# Editing a nanobody against the helical face of YcgZ

The site on YcgZ, a two-component-system connector protein from Pantoea, posed a problem of mixed chemistry. Its helices presented leucine, isoleucine and phenylalanine side chains among arginines, glutamates, a lysine and a histidine. A binder had to cover the greasy surface without stranding the polar groups around it.

Target sequence: MHNSGNRKPADRFRNHYASDEAEARAFNMGTVVYELIDSGTVISRKSVCCKLLARLERCESPEEEHLYFRMIRSLFGRH

Starting nanobody (VHH): QVQLQESGGGLVQAGGSLRLSCAASGITISGQLLAWYRQTPGKQRERIAIIADYGIAYYVDSVKGRFTISRDDAKNTMYLQMNSLIPEDTAVYYCNLIYIGEHGSIEFWGRGTQVTVSS

Structure prediction before any mutation:
Amino acid sequence: MHNSGNRKPADRFRNHYASDEAEARAFNMGTVVYELIDSGTVISRKSVCCKLLARLERCESPEEEHLYFRMIRSLFGRH
Amino acid sequence: QVQLQESGGGLVQAGGSLRLSCAASGITISGQLLAWYRQTPGKQRERIAIIADYGIAYYVDSVKGRFTISRDDAKNTMYLQMNSLIPEDTAVYYCNLIYIGEHGSIEFWGRGTQVTVSS
């Protein structure tokens, strides 16, 4: 399994395999956090959840949608 | 068997208010995503509001400020408070529960309830 530094957010949604889920989750969480920083919004479980909920409106595939559902679940359910 | 049952729809004058309820049975709503959709004839069903745990919600622009989604996990019920209704809000409103599994999600739907806003 390789970790490429040259991927865009959309590239992580086209071909999800179980071995890539943690990388896709980390990448998407990182982009959410940077969006919050750029907008001057306090980073919290609430503000991250709001961003993930907003992203659901623009999902392009069932795999992308499920990734966001799992990220939302993880914000409120401890591992 | 999972069932979602909407109630509270009906005829209301423009400017009025209405409160929809969605009672779930056969599944607990705690920990799951819940949404309201609406559909007018000839158009695609539209998600208008979605709510996560702790009441964190997102709304489409057309209803933001007028509609409030809420949940009462102890009663296994979701609500939609609709204020300042306009004729464009006339639609069938559907309750949606998103069960988030390890390998995928399963969506459950209510039968829908008609809301009609007269001018």
């Amino acid at each position: 399994m390789h970790n490429s530094g040259n991927r865009k957010p959309a590239d992580r949604f086209r071909n999800h395999y179980a071995s890539d889920e943690a990388e896709a989750r980390a990448f998407n969480m990182g982009t959410v956090v940077y969006e919050l920083i750029d907008s001057g919004t306090v980073i919290s479980r609430k503000s991250v959840c709001c961003k993930l909920l907003a992203r659901l409106e623009r999902c392009e595939s069932p795999e992308e949608e499920h990734l966001y559902f799992r990220m939302i679940r993880s914000l409120f359910g401890r591992h | 068997q999972v069932q979602l049952q909407e109630s509270g729809g009906g005829l209301v004058q423009a400017g009025g208010s209405l409160r929809l309820s969605c009672a779930a049975s056969g599944i607990t709503i705690s920990g799951q995503l819940l949404a309201w959709y609406r559909q007018t004839p000839g158009k695609q069903r539209e998600r208008i509001a979605i709510i996560a745990d702790y009441g964190i919600a997102y709304y489409v622009d057309s209803v933001k400020g007028r509609f409030t989604i809420s949940r009462d996990d102890a009663k296994n019920t979701m609500y939609l408070q609709m204020n300042s209704l306009i004729p464009e809000d006339t639609a069938v409103y559907y309750c949606n529960l998103i069960y988030i599994g390890e390998h995928g999600s399963i969506e459950f739907w209510g039968r829908g309830t008609q809301v009609t806003v007269s001018s």

Nothing was measured in a lab; every structure and every effect was computed. Residues are numbered sequentially along each chain, not by an antibody convention. Each design was compared with the parent sequence, meaning the best one up to that point.

At the start, the nanobody's CDR2 loop lay along target Lys46, Cys49, Leu53, Ala54 and Phe76, while CDR3 covered His66, Phe69, Arg70 and Arg73. Binder Leu33 in CDR1 met target Phe69 and Ile72, and framework Arg47 formed a salt bridge with target Glu65.

## Design 1: Tyr58 to His

Binder Tyr58, in CDR2, rested against target Leu53 and Ala54. With histidine there, predicted affinity increased, and this became the parent sequence.

His58 kept those contacts and added a hydrogen bond to target Glu57, which binder Val60 now touched too. Binder Gly101 lost its backbone bond to target His66. The smaller ring probably suited this boundary, covering nonpolar surface while placing a donor near the carboxylate.

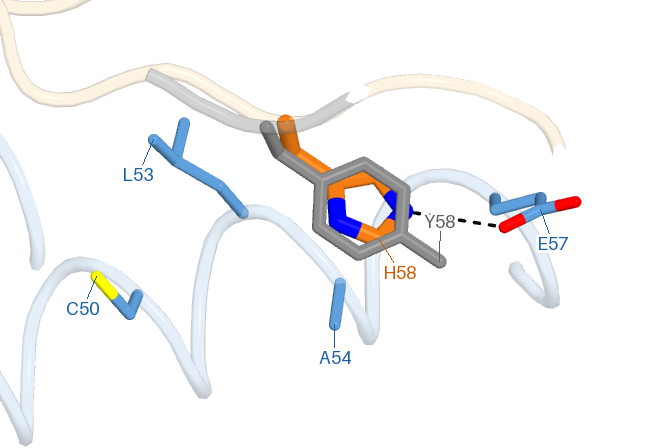
Tyr58 to His beside target Leu53, Ala54 and Glu57, with the old side chain gray, the new one orange and target residues blue. In every panel, a dashed line is a polar contact in that particular model; the discussion ignores those that don't recur across predictions.

## Design 2: Ile50 to Met and Ile56 to Val

In CDR2, Ile50 touched target Leu53, and Ile56 lay against target Lys46, Cys49, Cys50 and Phe76. The edited sequence underperformed in silico and was dropped.

The nanobody was modelled in a different pose, with Met50 on target Gly30 and Tyr34, and Val56 on target Glu23 and Phe27. Reshaping both hydrophobic side chains may have loosened the original fit, though neither edit could be blamed alone.

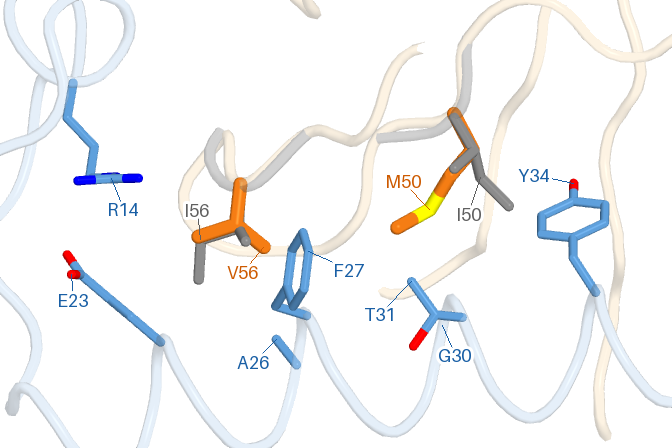
Ile50 to Met and Ile56 to Val near target Glu23, Phe27, Gly30 and Tyr34, with the old binder laid onto the new pose.

## Design 3: Asp53 to Trp and Ser105 to His

Asp53 in CDR2 sat against target Phe76, and Ser105 in CDR3 against target Phe69. Together the edits were predicted to be harmful, so the parent sequence stayed.

Trp53 reached target Ile72 as well as Phe76, and His105 remained on Phe69, but binder Ile56 lost touch with Phe76. The bulky indole may have displaced a useful neighbor.

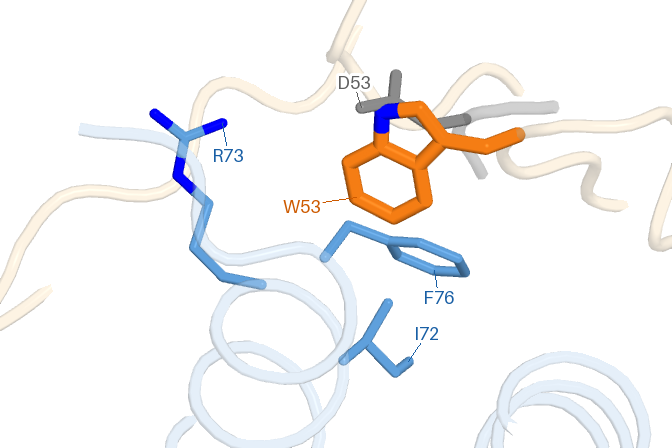
Asp53 to Trp with target Ile72, Arg73 and Phe76.

## Design 4: Ser105 to Thr

This edit added a methyl group to binder Ser105, which contacted target Phe69. It was predicted to be neutral and was not adopted.

Thr105 leaned on target His66 instead, and binder Glu107 gained a hydrogen bond to that histidine. The backbone bond to target Arg73 passed from binder Ile100 to Gly31. Gains and losses apparently balanced.

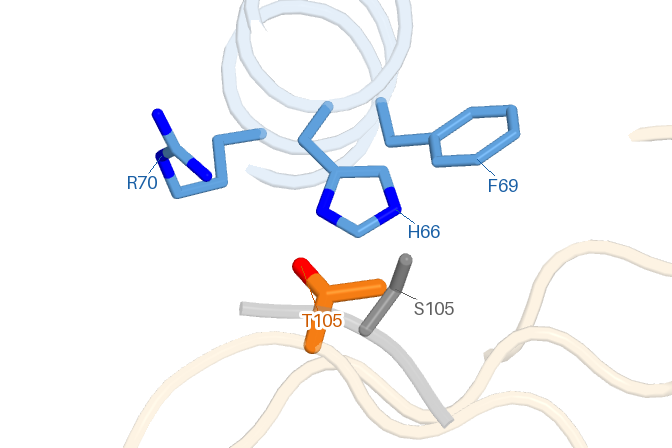
Ser105 to Thr among target His66, Phe69 and Arg70.

## Design 5: Tyr59 to Leu and Ile98 to Val

Tyr59 in CDR2 only grazed target Glu57, while Ile98 in CDR3 rested on target Phe69. The pair was predicted to be harmless, but brought no gain and was left behind.

Leu59 had no lasting target contact, and Val98 still reached Phe69. A shorter branched side chain seemed sufficient against that ring.

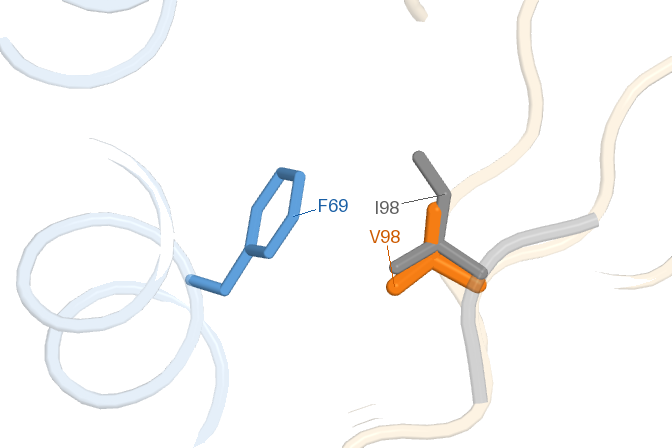
Ile98 to Val against target Phe69.

## Design 6: Ile56 to Tyr and Ile100 to Val

Binder Ile56 contacted target Lys46, Cys49, Cys50 and Phe76. Ile100, in CDR3, lay across target Phe69, Arg70 and Arg73, with a backbone hydrogen bond to Arg73. This design outperformed the parent sequence in silico, and both edits were carried forward.

Tyr56 retained Lys46, Cys49 and Phe76 but not Cys50. Val100 kept the packing of isoleucine without the backbone bond. A broad ring may have fitted better between the lysine's carbon chain and Phe76, but the contacts showed no obvious gain, and the credit belonged to the pair.

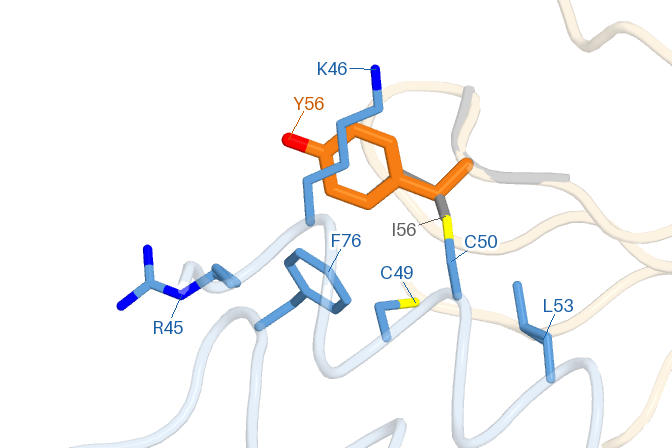
Ile56 to Tyr near target Lys46, Cys49, Cys50 and Phe76.

## Design 7: Val100 to Gln and Gly104 to Tyr

In CDR3, Val100 covered target Phe69, Arg70 and Arg73, and the backbone of Gly104 hydrogen-bonded to target His66. Predicted affinity was lower after these edits, and neither was kept.

Gln100 made a backbone bond to Arg73 and still touched Phe69, but gave up Arg70. Tyr104 merely brushed His66, and binder Ser105 left Phe69. A polar amide was probably a poorer cover for this patch, and the lost His66 bond may have added to the cost.

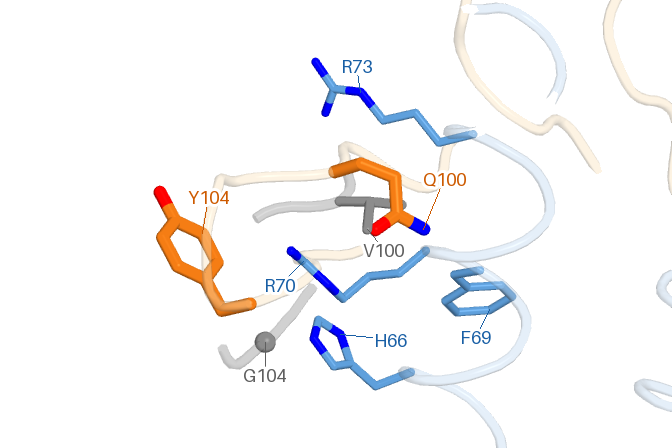
Val100 to Gln and Gly104 to Tyr with target His66, Phe69, Arg70 and Arg73.

## Design 8: Val100 to Tyr and Gly101 to Asp

Binder Val100 again started from Phe69, Arg70 and Arg73 on the target, and in this parent sequence Gly101 had a backbone bond to target His66. The combination was predicted to be deleterious and was discarded.

Tyr100 held only Arg73, and Asp101 made just a glancing contact with target Arg7. A new salt bridge between binder Asp53 and target Arg78 did not compensate. The larger residues may have lifted CDR3 away from Phe69 and His66.

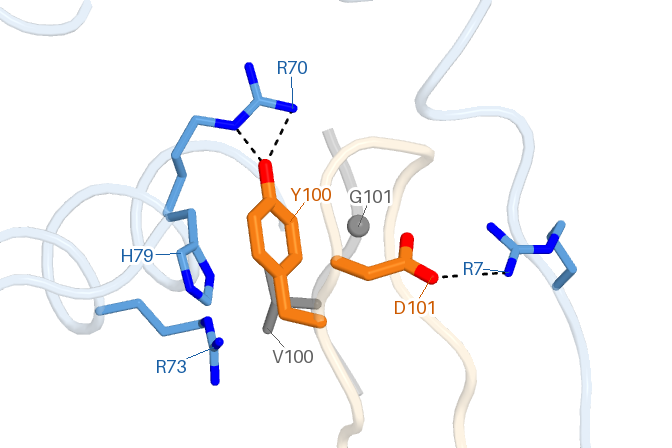
Val100 to Tyr and Gly101 to Asp near target Arg7, Arg70, Arg73 and His79, with the old binder laid onto the new pose.

## Design 9: His58 to Phe and Glu102 to Thr

Binder His58 touched target Leu53 and Ala54 and hydrogen-bonded to Glu57, while Glu102 in CDR3 made a backbone bond to target His66. Predicted affinity decreased sharply, leaving the parent sequence in place.

Phe58 lay against the same residues but had no donor for Glu57. Thr102 only skimmed target Glu21, His66 and Arg70. Losing a hydrogen bond in each loop was a plausible cause, with the shares unresolved.

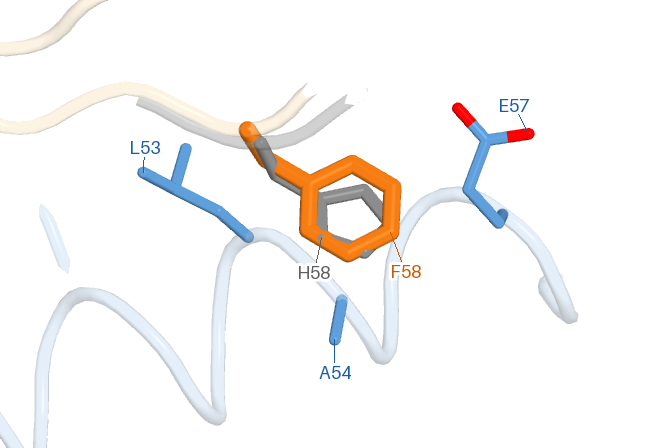
His58 to Phe beside target Leu53, Ala54 and Glu57.

## Design 10: Leu33 to Ser and Gly104 to Ile

Leu33 in CDR1 nestled against target Phe69 and Ile72, and binder Gly104 bonded through its backbone to target His66. The design underperformed badly in silico and was rejected.

The complex could not be modelled reliably, so there were no new contacts to read. Serine would remove hydrophobic cover from the middle of the site, and a beta-branched isoleucine could restrict the CDR3 backbone. Either might have been responsible.

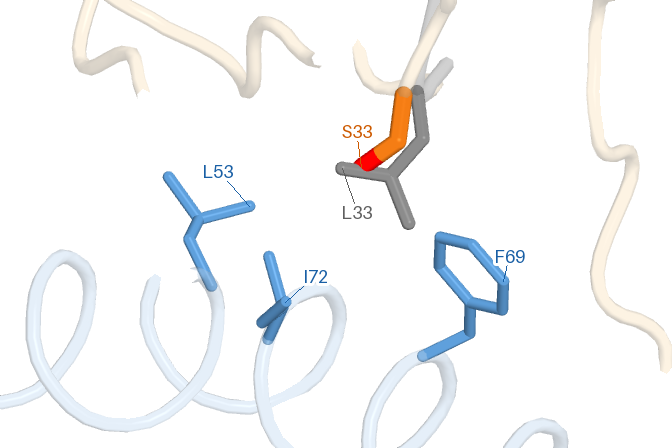
Leu33 to Ser with target Leu53, Phe69 and Ile72.

## Design 11: Tyr56 to Phe

This edit removed the hydroxyl from binder Tyr56, which lay against target Lys46, Cys49 and Phe76. Predicted affinity was essentially unchanged, and tyrosine stayed.

Phe56 preserved those contacts, and both it and binder Tyr54 reached target Arg45. The ring, rather than its hydroxyl, appeared to do the work.

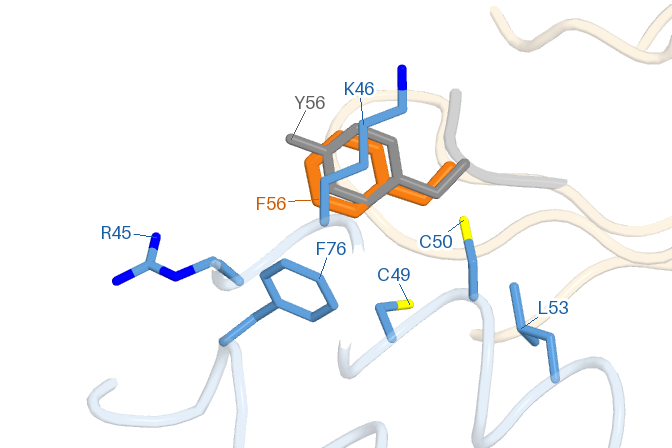
Tyr56 to Phe near target Arg45, Lys46, Cys49 and Phe76.

## Design 12: Ala57 to Val and Tyr59 to Arg

In CDR2, Ala57 lightly touched target Cys50 and Leu53, and Tyr59 had no persistent partner on the target. These edits were predicted to be harmful and went no further.

Val57 remained marginal, and Arg59 found no partner either. The contacts did not explain the decline.

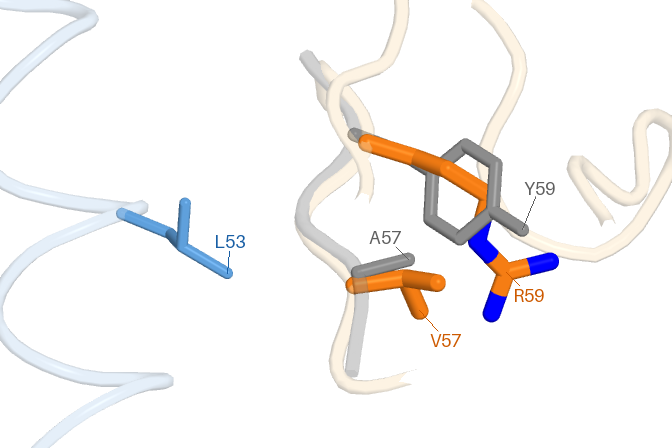
Ala57 to Val and Tyr59 to Arg near target Leu53.

## Design 13: Tyr54 to Phe

Tyr54, in CDR2, rested on target Phe76. With phenylalanine in its place, predicted affinity was lower, so the edit was not retained.

Phe54 still contacted Phe76. This single edit suggested that the hydroxyl mattered here, unlike at binder position 56, although no lost contact showed why.

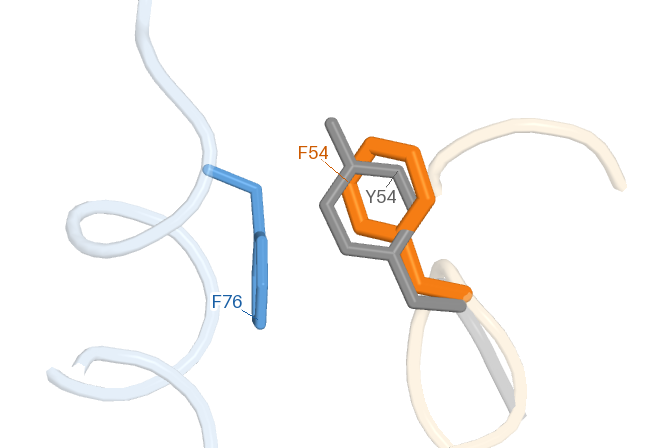
Tyr54 to Phe against target Phe76.

## Design 14: Ile50 to Phe and Glu107 to Asp

Binder Ile50 sat against target Leu53, and Glu107 in CDR3 lay close to the like charge of target Glu65. The pair was predicted to be strongly deleterious and was set aside.

No dependable binding arrangement emerged. Phenylalanine may have been too bulky beside Leu53, and aspartate kept the negative charge. Both designs that replaced Ile50 had lost the original pose, hinting at a tight shape requirement, though each carried a second edit.

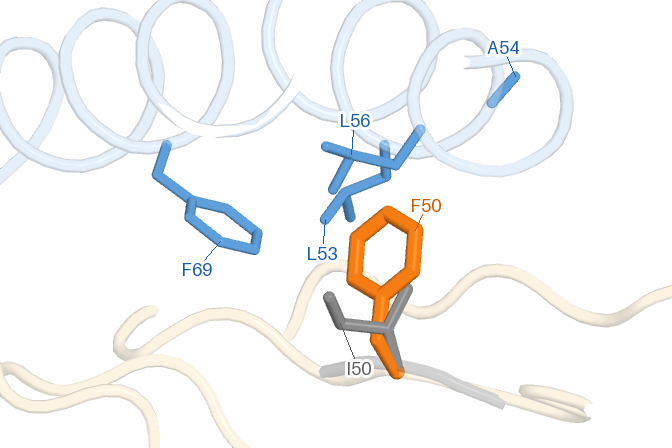
Ile50 to Phe near target Leu53, Ala54, Leu56 and Phe69, with the variant laid onto the earlier design's pose.

## Design 15: Val100 to Ile and Gly104 to Arg

Binder Val100 spanned target Phe69, Arg70 and Arg73, and Gly104 supplied a backbone bond to target His66. The edits were predicted to be neutral, and the parent sequence was kept.

Ile100 held the same patch and regained its backbone bond to Arg73. Arg104 preserved the His66 bond, and binder Ser105 added another. Glycine was therefore not essential at 104; keeping the backbone engaged with His66 seemed to matter more than side-chain size.

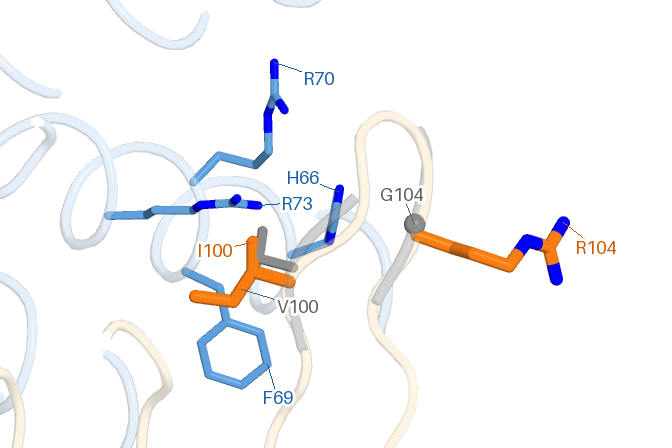
Val100 to Ile and Gly104 to Arg with target His66, Phe69, Arg70 and Arg73.

## Design 16: Asp53 to Pro and Ser105 to Thr

Binder Asp53 contacted target Phe76, and Ser105 contacted target Phe69. Predicted affinity was higher with both edits, and they entered the parent sequence.

Pro53 stayed on Phe76, and binder Tyr54 gained target Arg45. Thr105 moved to target His66, and binder Glu107 hydrogen-bonded to it, as in design 4. Since threonine alone had been neutral in that earlier background, proline may have contributed more, perhaps by stiffening CDR2 and offering Phe76 a compact, uncharged surface. It was never tested alone.

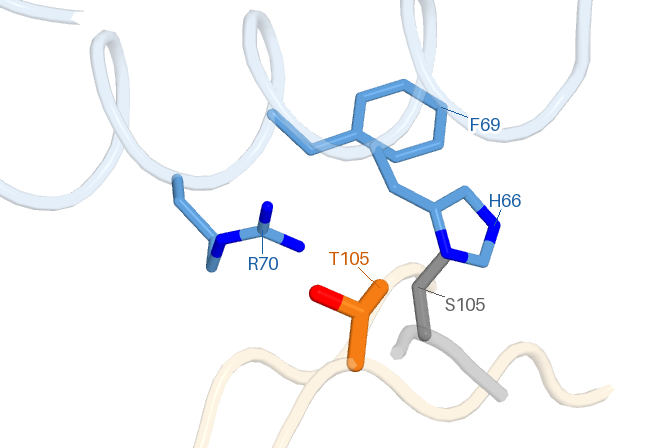
Ser105 to Thr beside target His66, Phe69 and Arg70.

## Design 17: Gln32 to Gly and Tyr54 to Phe

Gln32 in CDR1 made slight contact with target Arg73, and binder Tyr54 now lay against target Arg45 and Phe76. Predicted affinity decreased steeply, and the edits were abandoned.

Gly32 had no stable contact, and Phe54 lost Arg45. The hydrogen bonds from binder Gly31 to target Arg73 and from binder Glu107 to target His66 disappeared. Binder Gly101 and Glu102 gained backbone bonds to target Arg70, and Thr105 touched Phe69, without making up the loss. The result agreed with design 13, and glycine may also have loosened CDR1.

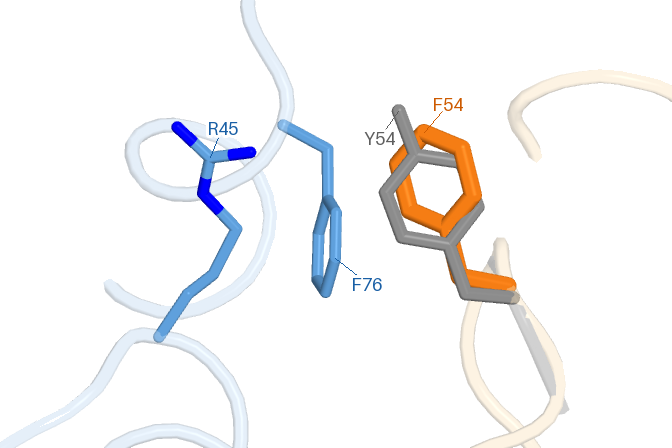
Tyr54 to Phe with target Arg45 and Phe76.

## What the predictions favored

Design 16 was the best overall, carrying Asp53 to Pro, Ile56 to Tyr, Tyr58 to His, Ile100 to Val and Ser105 to Thr. It far outperformed the starting nanobody in silico, with a confidently modelled interface.

Final sequence: QVQLQESGGGLVQAGGSLRLSCAASGITISGQLLAWYRQTPGKQRERIAIIAPYGYAHYVDSVKGRFTISRDDAKNTMYLQMNSLIPEDTAVYYCNLIYVGEHGTIEFWGRGTQVTVSS

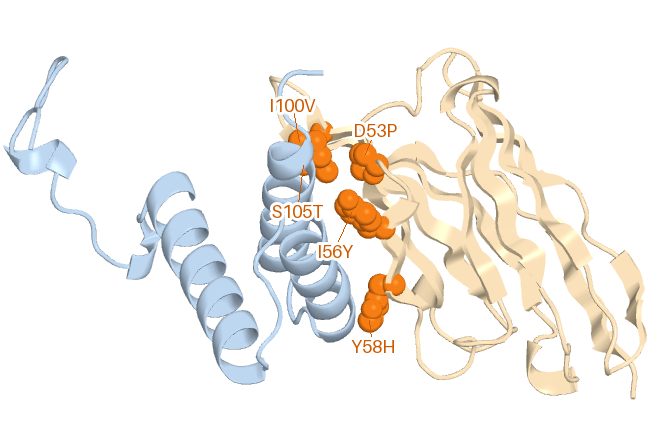
The whole final complex, with the target pale blue, the binder pale orange and the side chains that differ from the start as orange spheres.

The predictions favored aliphatic cover for the target's hydrophobic center: binder Leu33 on Phe69 and Ile72, Ile50 on Leu53, and valine or isoleucine at 98 and 100 around Phe69. Near target Phe76, they favored proline at binder position 53, tyrosine at 54 and either tyrosine or phenylalanine at 56.

At the polar rim, the preferred arrangement paired binder His58 with target Glu57 and Arg47 with Glu65, and kept hydrogen bonds to target His66 and Arg73. Binder Glu107 remained near the like charge of Glu65, a possible liability that no design resolved.

The clearest edit to avoid was removing the Tyr54 hydroxyl. Evidence from paired edits also argued against replacing Ile50, making position 33 small and polar, putting tryptophan at 53, glutamine or tyrosine at 100, or phenylalanine at 58, and pulling the CDR3 backbone away from target His66.